Antibody Fv variants against dethiobiotin synthetase

The starting design is an antibody Fv, a pair of heavy and light variable domains, with no well-defined position on its target, dethiobiotin synthetase from Cyanophyceae. All the complexes described here are models, and the binding outcomes are predicted from them rather than measured.

Target sequence: MNYDTARKVLIDQAITNLDNPDALLTRMQQGKPPVPGQITSILLALKVAFEALKEATTLDRELTYALYLLSLRTQQLFAIGRKNGIDWPPLFKEDLLRISAACESIFSGTWQNS

Starting design: VH: QVQLQQSGPRLVRPSQTLSLTCAISGDSVSSSSSAWSWIRQSPSRGLEWLGRTVYYQEWWDDYAVSVKSRITVNPDTSRNQFTLQLNSVTPEDTALYYCARSPIESFVINEYFDYWGQGTLVTVSS VL: QSALTQPASVSGSPGQSITISCTGTSSDVGGLDLVSWYQQHPDKAPKVLLYEATKRASGVSSRFSGSKSGNTASLTISGLQAEDQADYHCSSVQLDNSIVFGGGTKLTVL

Predicted complex (target, then binder):
């Protein structure tokens, strides 16, 4: 898989629209758990994006917004859902921390093991 | 111990539907800790994953692009089995067909196949 | 026309170590962390040896080990034995959650 495909996956999962009703951010806003394999796809796309961008000095704005949503907004939605009685699956918090670490790796240019 | 027992016809004519069944013992087809796949093997293409069904709050299916327009994997909870239906077969669908289980250890699915059926050789021929 | 490239065959003598490679494209780098390895004897279903590139499945001898570097995952069999003569397959998880297998490697024990 190349960078353009990985970038599209990240944007599609983060930036919600009617064309992707199962996007991670959309599902979390509805209090729904991830689709099976969804976190795997996001983590693979983040790794590919990191490898393509680790020597870059700039990031495009749309990708940057997607990374913000995946790393920070998901944490906020998790906390809000838990406070409102959503019973998130076991280990889902750990998955979100892994996503956040991978996003940090892209911003820093150094892979952050989590 | 999980065991997978396959059944189904060994000869199918071109343009017909290939239908195979995998009966499960030692696990449940609706277990949220397991995913259920069909894989085939031929001399020209080797091992080829076809598709999977998994239950997590609802049923989820994924299919290989090469067969996506022709394939269905159906769970049957009452009989504790799952089936492969592959429509509009050609001689290129001649292969040894396996069902297989993958454990689900987290939402990060590291799919590997720890239990396999015995295999069913299906010939597509006039 | 597998997305994963394996050598068609390898050979070794009893007691030696051999390594079988599984090479993806540069776009498979993340997927190679999720590589699995299978042993298949004639007329038998495949049997999982390794998953997550390096983890041994239950009951698998420590003679089987795995590694990953760049776009290549490797299976190493140490202390080669006659019963290791088999076909070996690698597999990887794709972004769309599909699974791809390598073309397979026939190991001959001399």
């Amino acid at each position: 898989m190349n960078y353009d495909t990985a970038r599209k996956v990240l944007i599609d999962q983060a930036i919600t629209n009617l064309d992707n009703p199962d996007a991670l951010l959309t599902r979390m806003q509805q209090g729904k758990p991830p689709v099976p394999g969804q976190i795997t796809s996001i983590l693979l796309a983040l790794k590919v994006a990191f490898e393509a961008l680790k020597e870059a000095t700039t990031l495009d704005r749309e990708l940057t917004y997607a990374l913000y949503l995946l790393s920070l907004r998901t944490q906020q939605l998790f906390a809000i859902g838990r406070k409102n009685g959503i019973d998130w699956p076991p280990l889902f918090k750990e998955d979100l921390l892994r996503i956040s670490a991978a996003c940090e790796s892209i911003f820093s240019g150094t892979w952050q093991n989590s | 111990q999980v065991q997978l027992q396959q059944s189904g016809p060994r000869l199918v004519r071109p343009s017909q539907t290939l239908s195979l069944t995998c009966a499960i013992s030692g696990d449940s087809v609706s277990s949220s800790s397991s995913a259920w796949s069909w894989i085939r093997q031929s001399p020209s293409r080797g091992l080829e994953w076809l598709g999977r069904t998994v239950y997590y709050q609802e049923w989820w299916d994924d299919y290989a692009v090469s067969v996506k327009s022709r394939i269905t994997v159906n769970p049957d909870t009452s009989r504790n089995q799952f089936t492969l239906q592959l429509n509009s077969v050609t001689p290129e669908d001649t292969a040894l067909y396996y069902c297989a289980r993958s454990p689900i250890e987290s939402f990060v699915i590291n799919e590997y196949f720890d239990y396999w059926g015995q295999g069913t050789l299906v010939t597509v021929s006039s | 026309q597998s997305a994963l490239t394996q050598p068609a065959s390898v050979s070794g003598s009893p007691g030696q170590s051999i390594t079988i490679s599984c090479t993806g494209t540069s776009s498979d780098v993340g997927g190679l962390d999720l590589v699995s390895w299978y042993q298949q004897h004639p007329d038998k279903a495949p049997k999982v040896l390794l998953y997550e590139a390096t983890k041994r499945a239950s009951g698998v001898s420590s003679r089987f080990s795995g590694s990953k570097s760049g776009n290549t995952a490797s299976l190493t069999i140490s202390g080669l034995q006659a019963e290791d003569q088999a076909d070996y397959h690698c597999s990887s998880v794709q972004l769309d959650n599909s699974i791809v297998f390598g073309g397979g490697t026939k190991l001959t024990v001399l």

Binder residues are labelled heavy or light, and numbering runs sequentially along each chain instead of following an antibody scheme. Each round is made from, and compared with, the best design so far.

Round 1. Heavy F107G removes an aromatic side chain from CDR-H3. Because the starting design has no reliable placement, the ring has no known partners. The substitution is expected to hurt and is dropped. The variant cannot be placed either, so no contact explains the result.

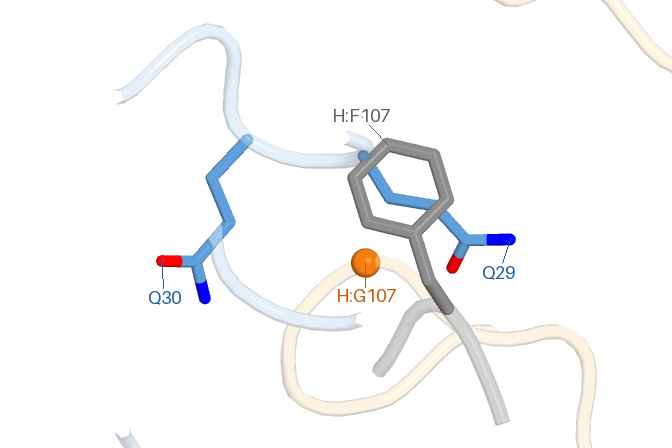
Heavy F107G near target Q29 and Q30, with the old binder laid onto the new pose; close-ups show the old side chain in gray, the new one in orange and target residues in blue. The close-ups each come from a single predicted structure, whose polar contacts are dashed; some don't hold up in repeat predictions, and the text doesn't count them.

Round 2. Heavy W60I replaces a CDR-H2 tryptophan, whose contacts are likewise undefined, with a smaller branched side chain. This is expected to hurt, and the tryptophan stays. The complex remains uncertain, so the loss of a broad aromatic surface is only a possible cause.

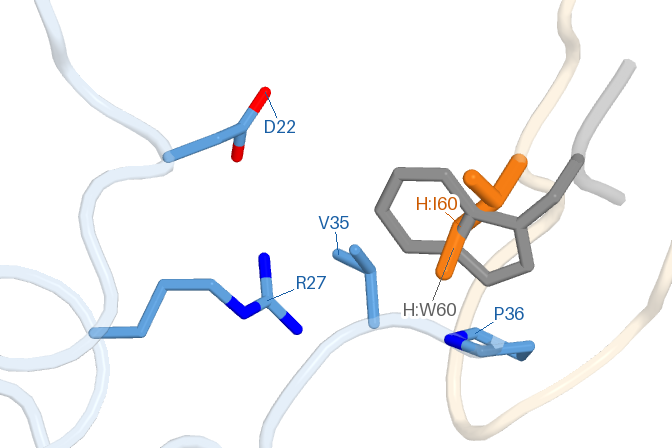
Heavy W60I with target D22, R27, V35 and P36.

Round 3. Light G31A adds a methyl group to a CDR-L1 glycine with no assignable contacts. It is expected to make little difference and is not kept. The Fv still has no settled position.

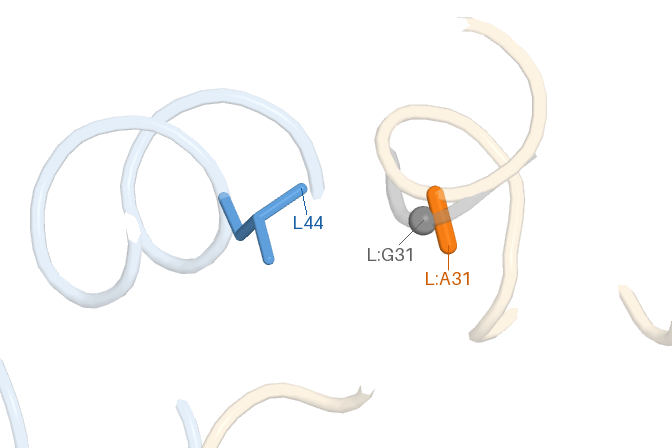
Light G31A beside target L44.

Round 4. Heavy Y56I and heavy S106I put isoleucine in place of a CDR-H2 tyrosine and a CDR-H3 serine, neither with known partners at this stage. Together they are expected to hurt, so both are discarded. Each removes a hydroxyl and adds branching next to the backbone, but without a dependable complex the cause is unclear.

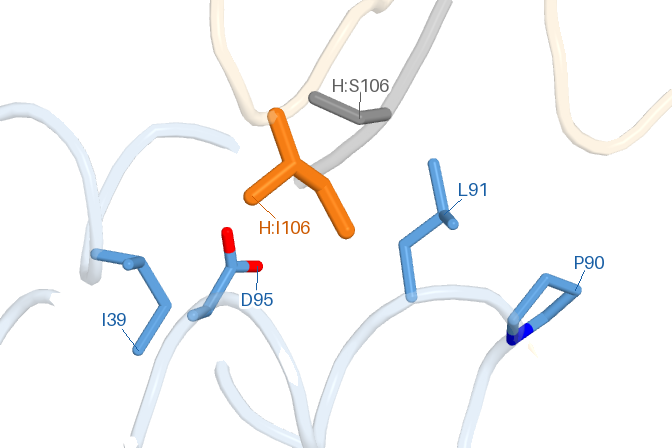
Heavy S106I with target I39, P90, L91 and D95.

Round 5. Light N97S shortens a polar CDR-L3 residue whose contacts are unresolved. The serine is expected to hurt, leaving the starting design as the best design so far. No clear binding mode emerges to show why.

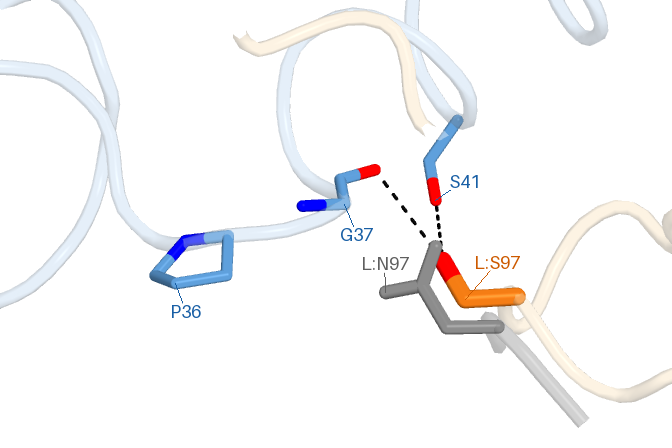
Light N97S with target P36, G37 and S41.

Round 6. Light L95I and light N97L alter two CDR-L3 residues with no established contacts, moving a branch point at one and exchanging an amide for a hydrocarbon at the other. The pair is expected to help greatly, and both substitutions are carried forward. The Fv now takes a defined position. Light I95 nestles against target M1 and the helical residues A6, V9, L44, A45 and V48, with a backbone hydrogen bond to target S41. Light L97 lies against target G37, T40 and S41. The two nonpolar side chains probably anchor the loop by covering this largely hydrophobic surface, though the round does not separate their contributions.

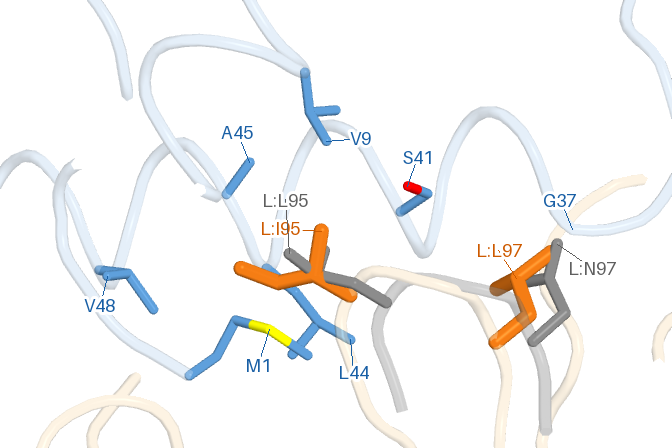
Light L95I and light N97L with target M1, V9, G37, S41, L44, A45 and V48.

Round 7. Heavy W60Y is combined with heavy F107G. In the best design so far, heavy W60 rests on target D22, V35 and P36, while heavy F107 contacts target P34 and P89 and shares a backbone-to-backbone hydrogen bond with target G37. The combination is expected to hurt badly and is dropped. Tyrosine still reaches target V35 and P36 but misses D22. Glycine keeps the hydrogen bond but loses both prolines. Reduced packing on these target loops is the likely cost, and either substitution could account for it.

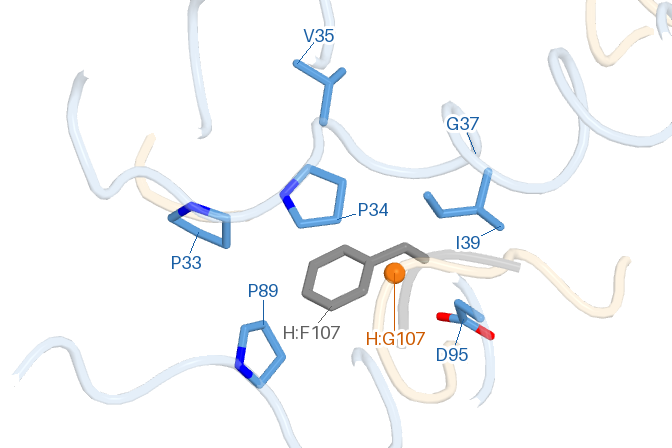
Heavy F107G with target P33, P34, G37 and P89 among the surrounding residues.

Round 8. Light L97G, alone, removes the side chain that covers target G37, T40 and S41. It is expected to hurt severely, so leucine is retained. With glycine, the Fv can no longer be placed reliably, even though light I95 is still present. This suggests that the leucine helps hold the interface together, through its packing or by keeping CDR-L3 less flexible than glycine would.

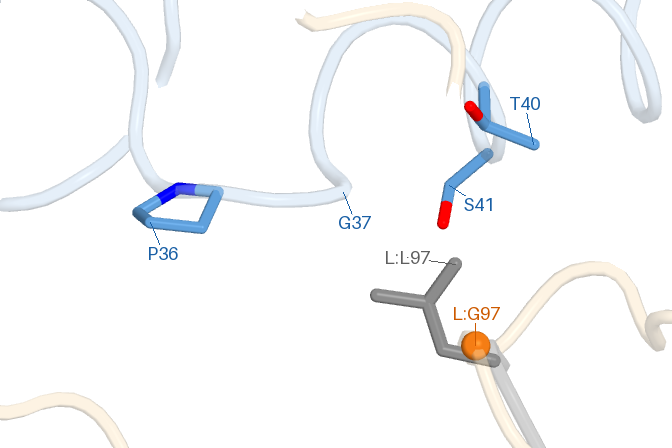
Light L97G with target P36, G37, T40 and S41.

Round 9. Heavy F107G is paired with light Q94I in CDR-L3. The phenylalanine contacts target P34 and P89 and bonds to the backbone of G37, and the glutamine lies against target M1. These substitutions are expected to hurt, and neither is kept. The backbone bond of heavy G107 shifts to target I39, light I94 only grazes target L44, and light I95 loses target V9. Heavy S106 gains a hydrogen bond to the backbone of target P90, which apparently does not make up for the packing lost across both chains.

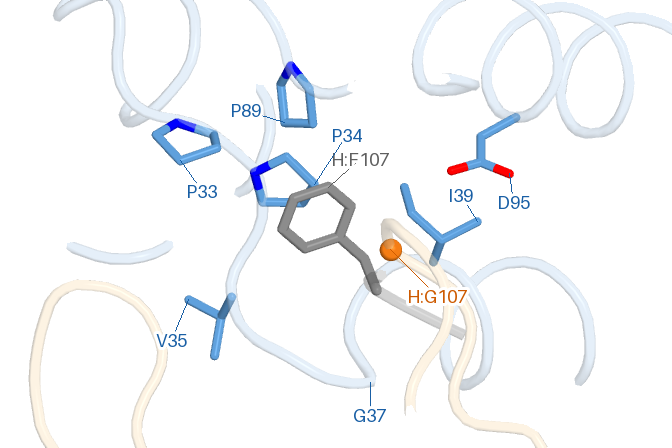
Heavy F107G with nearby target residues, including P34, G37, I39 and P89.

Round 10. Heavy F107S puts a small polar group where the ring meets target P34 and P89, and light I95L restores the starting leucine at the patch formed by target M1, A6, V9, L44, A45 and V48. Making both changes is expected to hurt greatly, and they are discarded. The Fv loses its defined position despite retaining light L97. Serine may cover the prolines poorly, leucine may fit the patch less well than isoleucine, or both may matter.

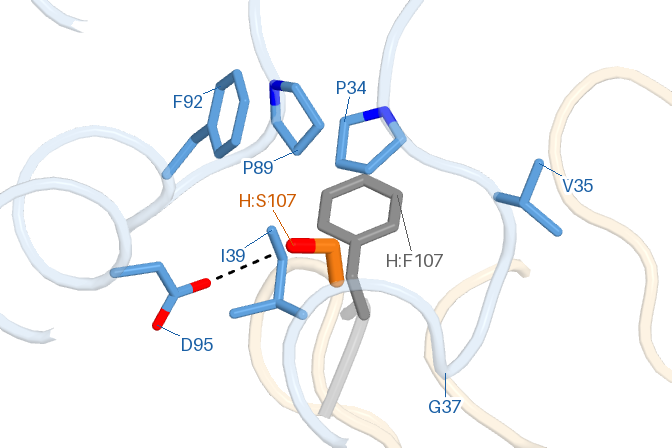
Heavy F107S with target P34, G37, P89 and F92 among its neighbours.

Round 11. Heavy V108R replaces a CDR-H3 valine that touches target I39 with a long, positively charged side chain. Arginine is expected to help, and it joins the best design so far. Its contacts do not explain the gain: the packing on target I39 is gone, and its charge sits near target R98, which would normally repel it. The acidic target D95, about a helical turn from R98, may offer some compensation.

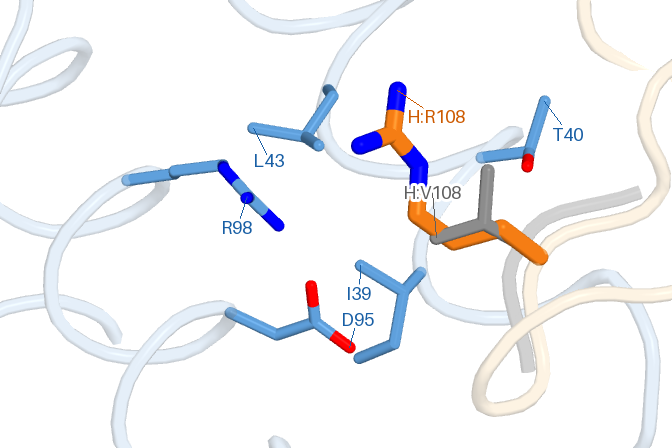
Heavy V108R with target I39, T40, L43, D95 and R98.

Round 12. Heavy W60S and heavy R108N shrink the tryptophan on target D22, V35 and P36 and neutralize the arginine near target R98. The pair is expected to hurt and is set aside. Serine makes only glancing contact with target V35 and P36. Asparagine forms hydrogen bonds to target T40 and D95, and heavy E58 gains a salt bridge to target R27. These added polar contacts seem not to replace what the tryptophan, the arginine or both provide.

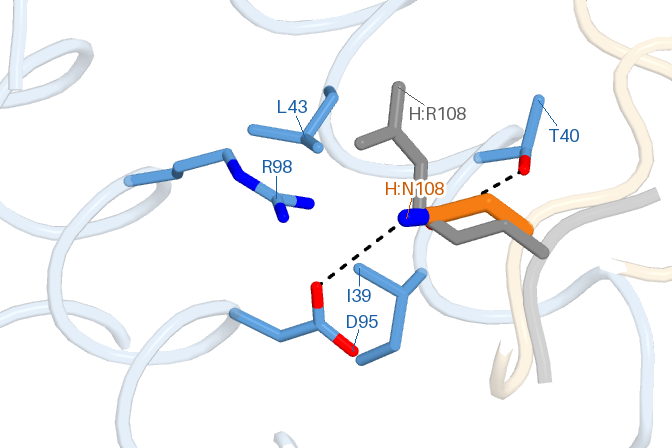
Heavy R108N with target I39, T40, L43, D95 and R98.

Round 13. Heavy W60Y comes with heavy S106G. The tryptophan spans target D22, V35 and P36, and the serine touches target L91 while hydrogen bonding to the backbone of P90. This variant is expected to hurt binding, so both residues stay as they are. Tyrosine again falls short of target D22, glycine merely brushes target P90 and L91, and light V29 loses contact with target E51. The smaller ring and the missing hydroxyl are both plausible causes.

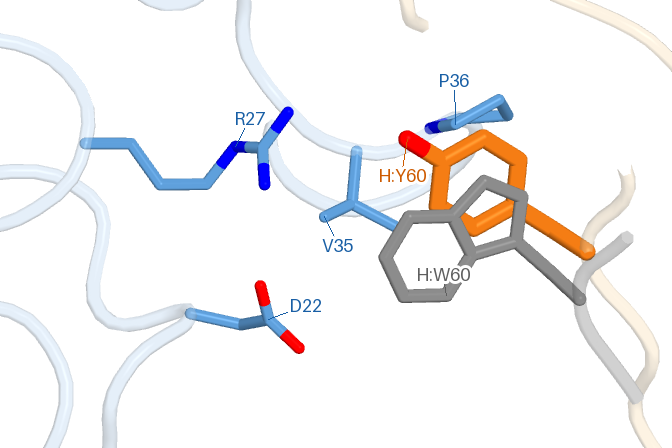
Heavy W60Y with target D22, R27, V35 and P36.

Round 14. Light G31A enlarges a glycine that has no consistent target contact, while light I95V trims one carbon from the isoleucine on the hydrophobic helical patch. Taken together they are expected to hurt, and they are not adopted. Alanine skims target L44. Valine keeps target M1, V9, L44 and A45 and the backbone bond to S41, but no longer reaches A6 or V48. Incomplete filling of the patch is the likelier cause, since light G31A alone is about neutral in round 3, although that comparison involves a design with no settled position.

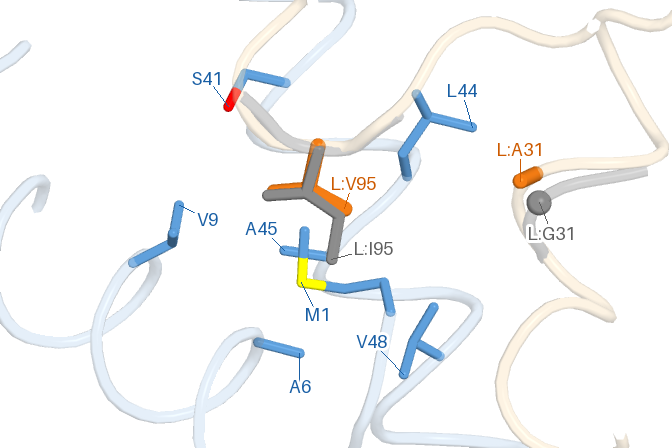
Light I95V and light G31A with target M1, A6, V9, S41, L44, A45 and V48.

Round 15. Heavy F107L exchanges the aromatic ring, which at this point contacts target P33, P34 and P89, for a branched aliphatic side chain. The substitution is expected to help and is carried forward. Leucine keeps target P34, P89 and the backbone bond with G37, and touches P36 in place of P33. Elsewhere, heavy R108 gains contact with target L91 and light V29 loses target E51. The position seems to need nonpolar bulk rather than aromaticity, and leucine may fit more easily among the prolines.

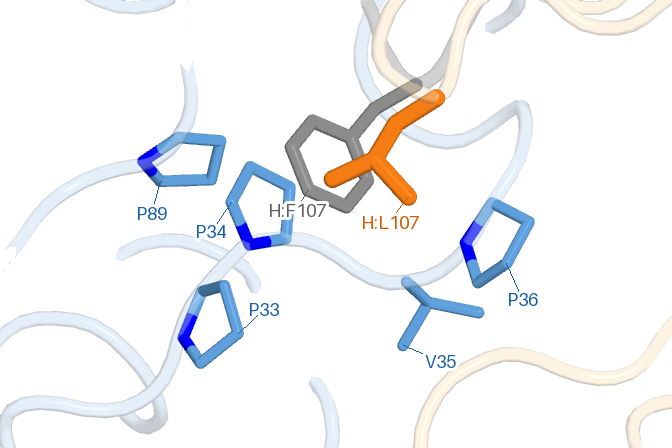
Heavy F107L with target P33, P34, V35, P36 and P89.

Round 16. Heavy S106G and light Q94G remove the serine side chain at target P90 and L91 and the glutamine side chain at target M1. The two glycines are expected to hurt and are dropped. Heavy G106 loses the hydrogen bond and has only faint contact with target P90, L91 and D95, as does light G94 with target L44. Heavy Y56 also leaves target P36. Light D28 gains packing and hydrogen bonds with target M1, but the lost contacts, perhaps together with looser loops, appear to outweigh them.

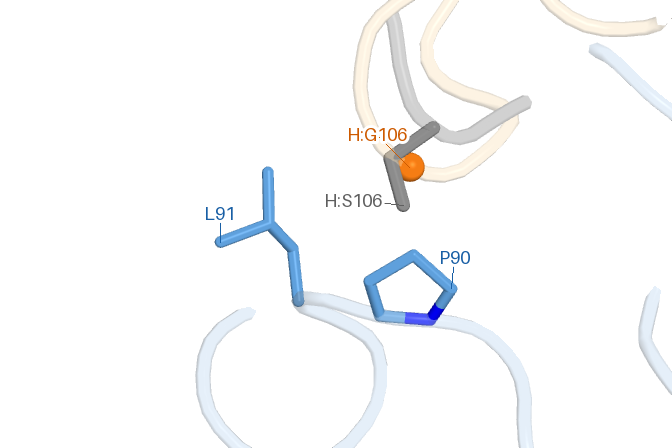
Heavy S106G with target P90 and L91.

The best design overall is the one from round 15. It differs from the start by light L95I, light N97L, heavy V108R and heavy F107L, which together are expected to help binding greatly, and its interface is modelled with confidence.

Final design: VH: QVQLQQSGPRLVRPSQTLSLTCAISGDSVSSSSSAWSWIRQSPSRGLEWLGRTVYYQEWWDDYAVSVKSRITVNPDTSRNQFTLQLNSVTPEDTALYYCARSPIESLRINEYFDYWGQGTLVTVSS VL: QSALTQPASVSGSPGQSITISCTGTSSDVGGLDLVSWYQQHPDKAPKVLLYEATKRASGVSSRFSGSKSGNTASLTISGLQAEDQADYHCSSVQIDLSIVFGGGTKLTVL

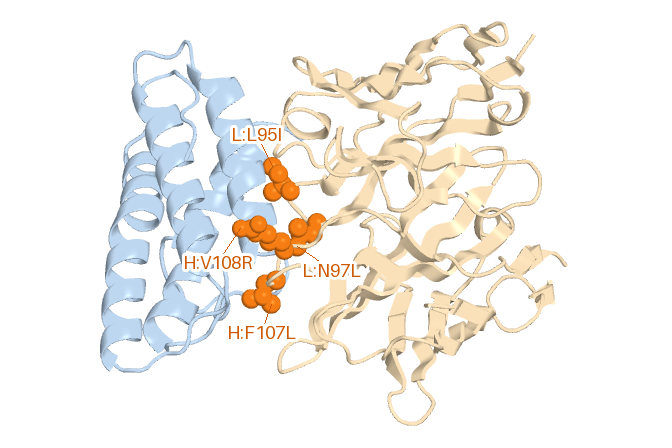
The whole final complex, with the target in pale blue, the binder in pale orange and the side chains that differ from the start as orange spheres.

The predictions favor a binder that covers two neighbouring surfaces of this target with nonpolar side chains. On the mainly helical surface, they favor isoleucine at light 95, long enough to reach target A6 and V48, and leucine at light 97 against target G37, T40 and S41. Light L32 and light V93 add packing on target L44, and light Q94 covers target M1.

On the proline-rich target loops, the favored residues are leucine at heavy 107, with its backbone bonded to target G37, and tryptophan at heavy 60 across target D22, V35 and P36. Heavy Y56 supports them on target P33 and P36, and heavy S106 supplies a hydrogen bond to the backbone of target P90. Arginine is preferred to valine at heavy 108, where in the final model it touches target L91 and forms a salt bridge with target D95, despite the nearby target R98.

The predictions disfavor glycine at light 97 and heavy 107. Variants with smaller residues at heavy 60, heavy 106, light 94 or light 95 also fare worse, although most of that evidence comes from paired substitutions. Giving up close packing in exchange for extra hydrogen bonds or a salt bridge is expected to hurt in each variant that makes the trade.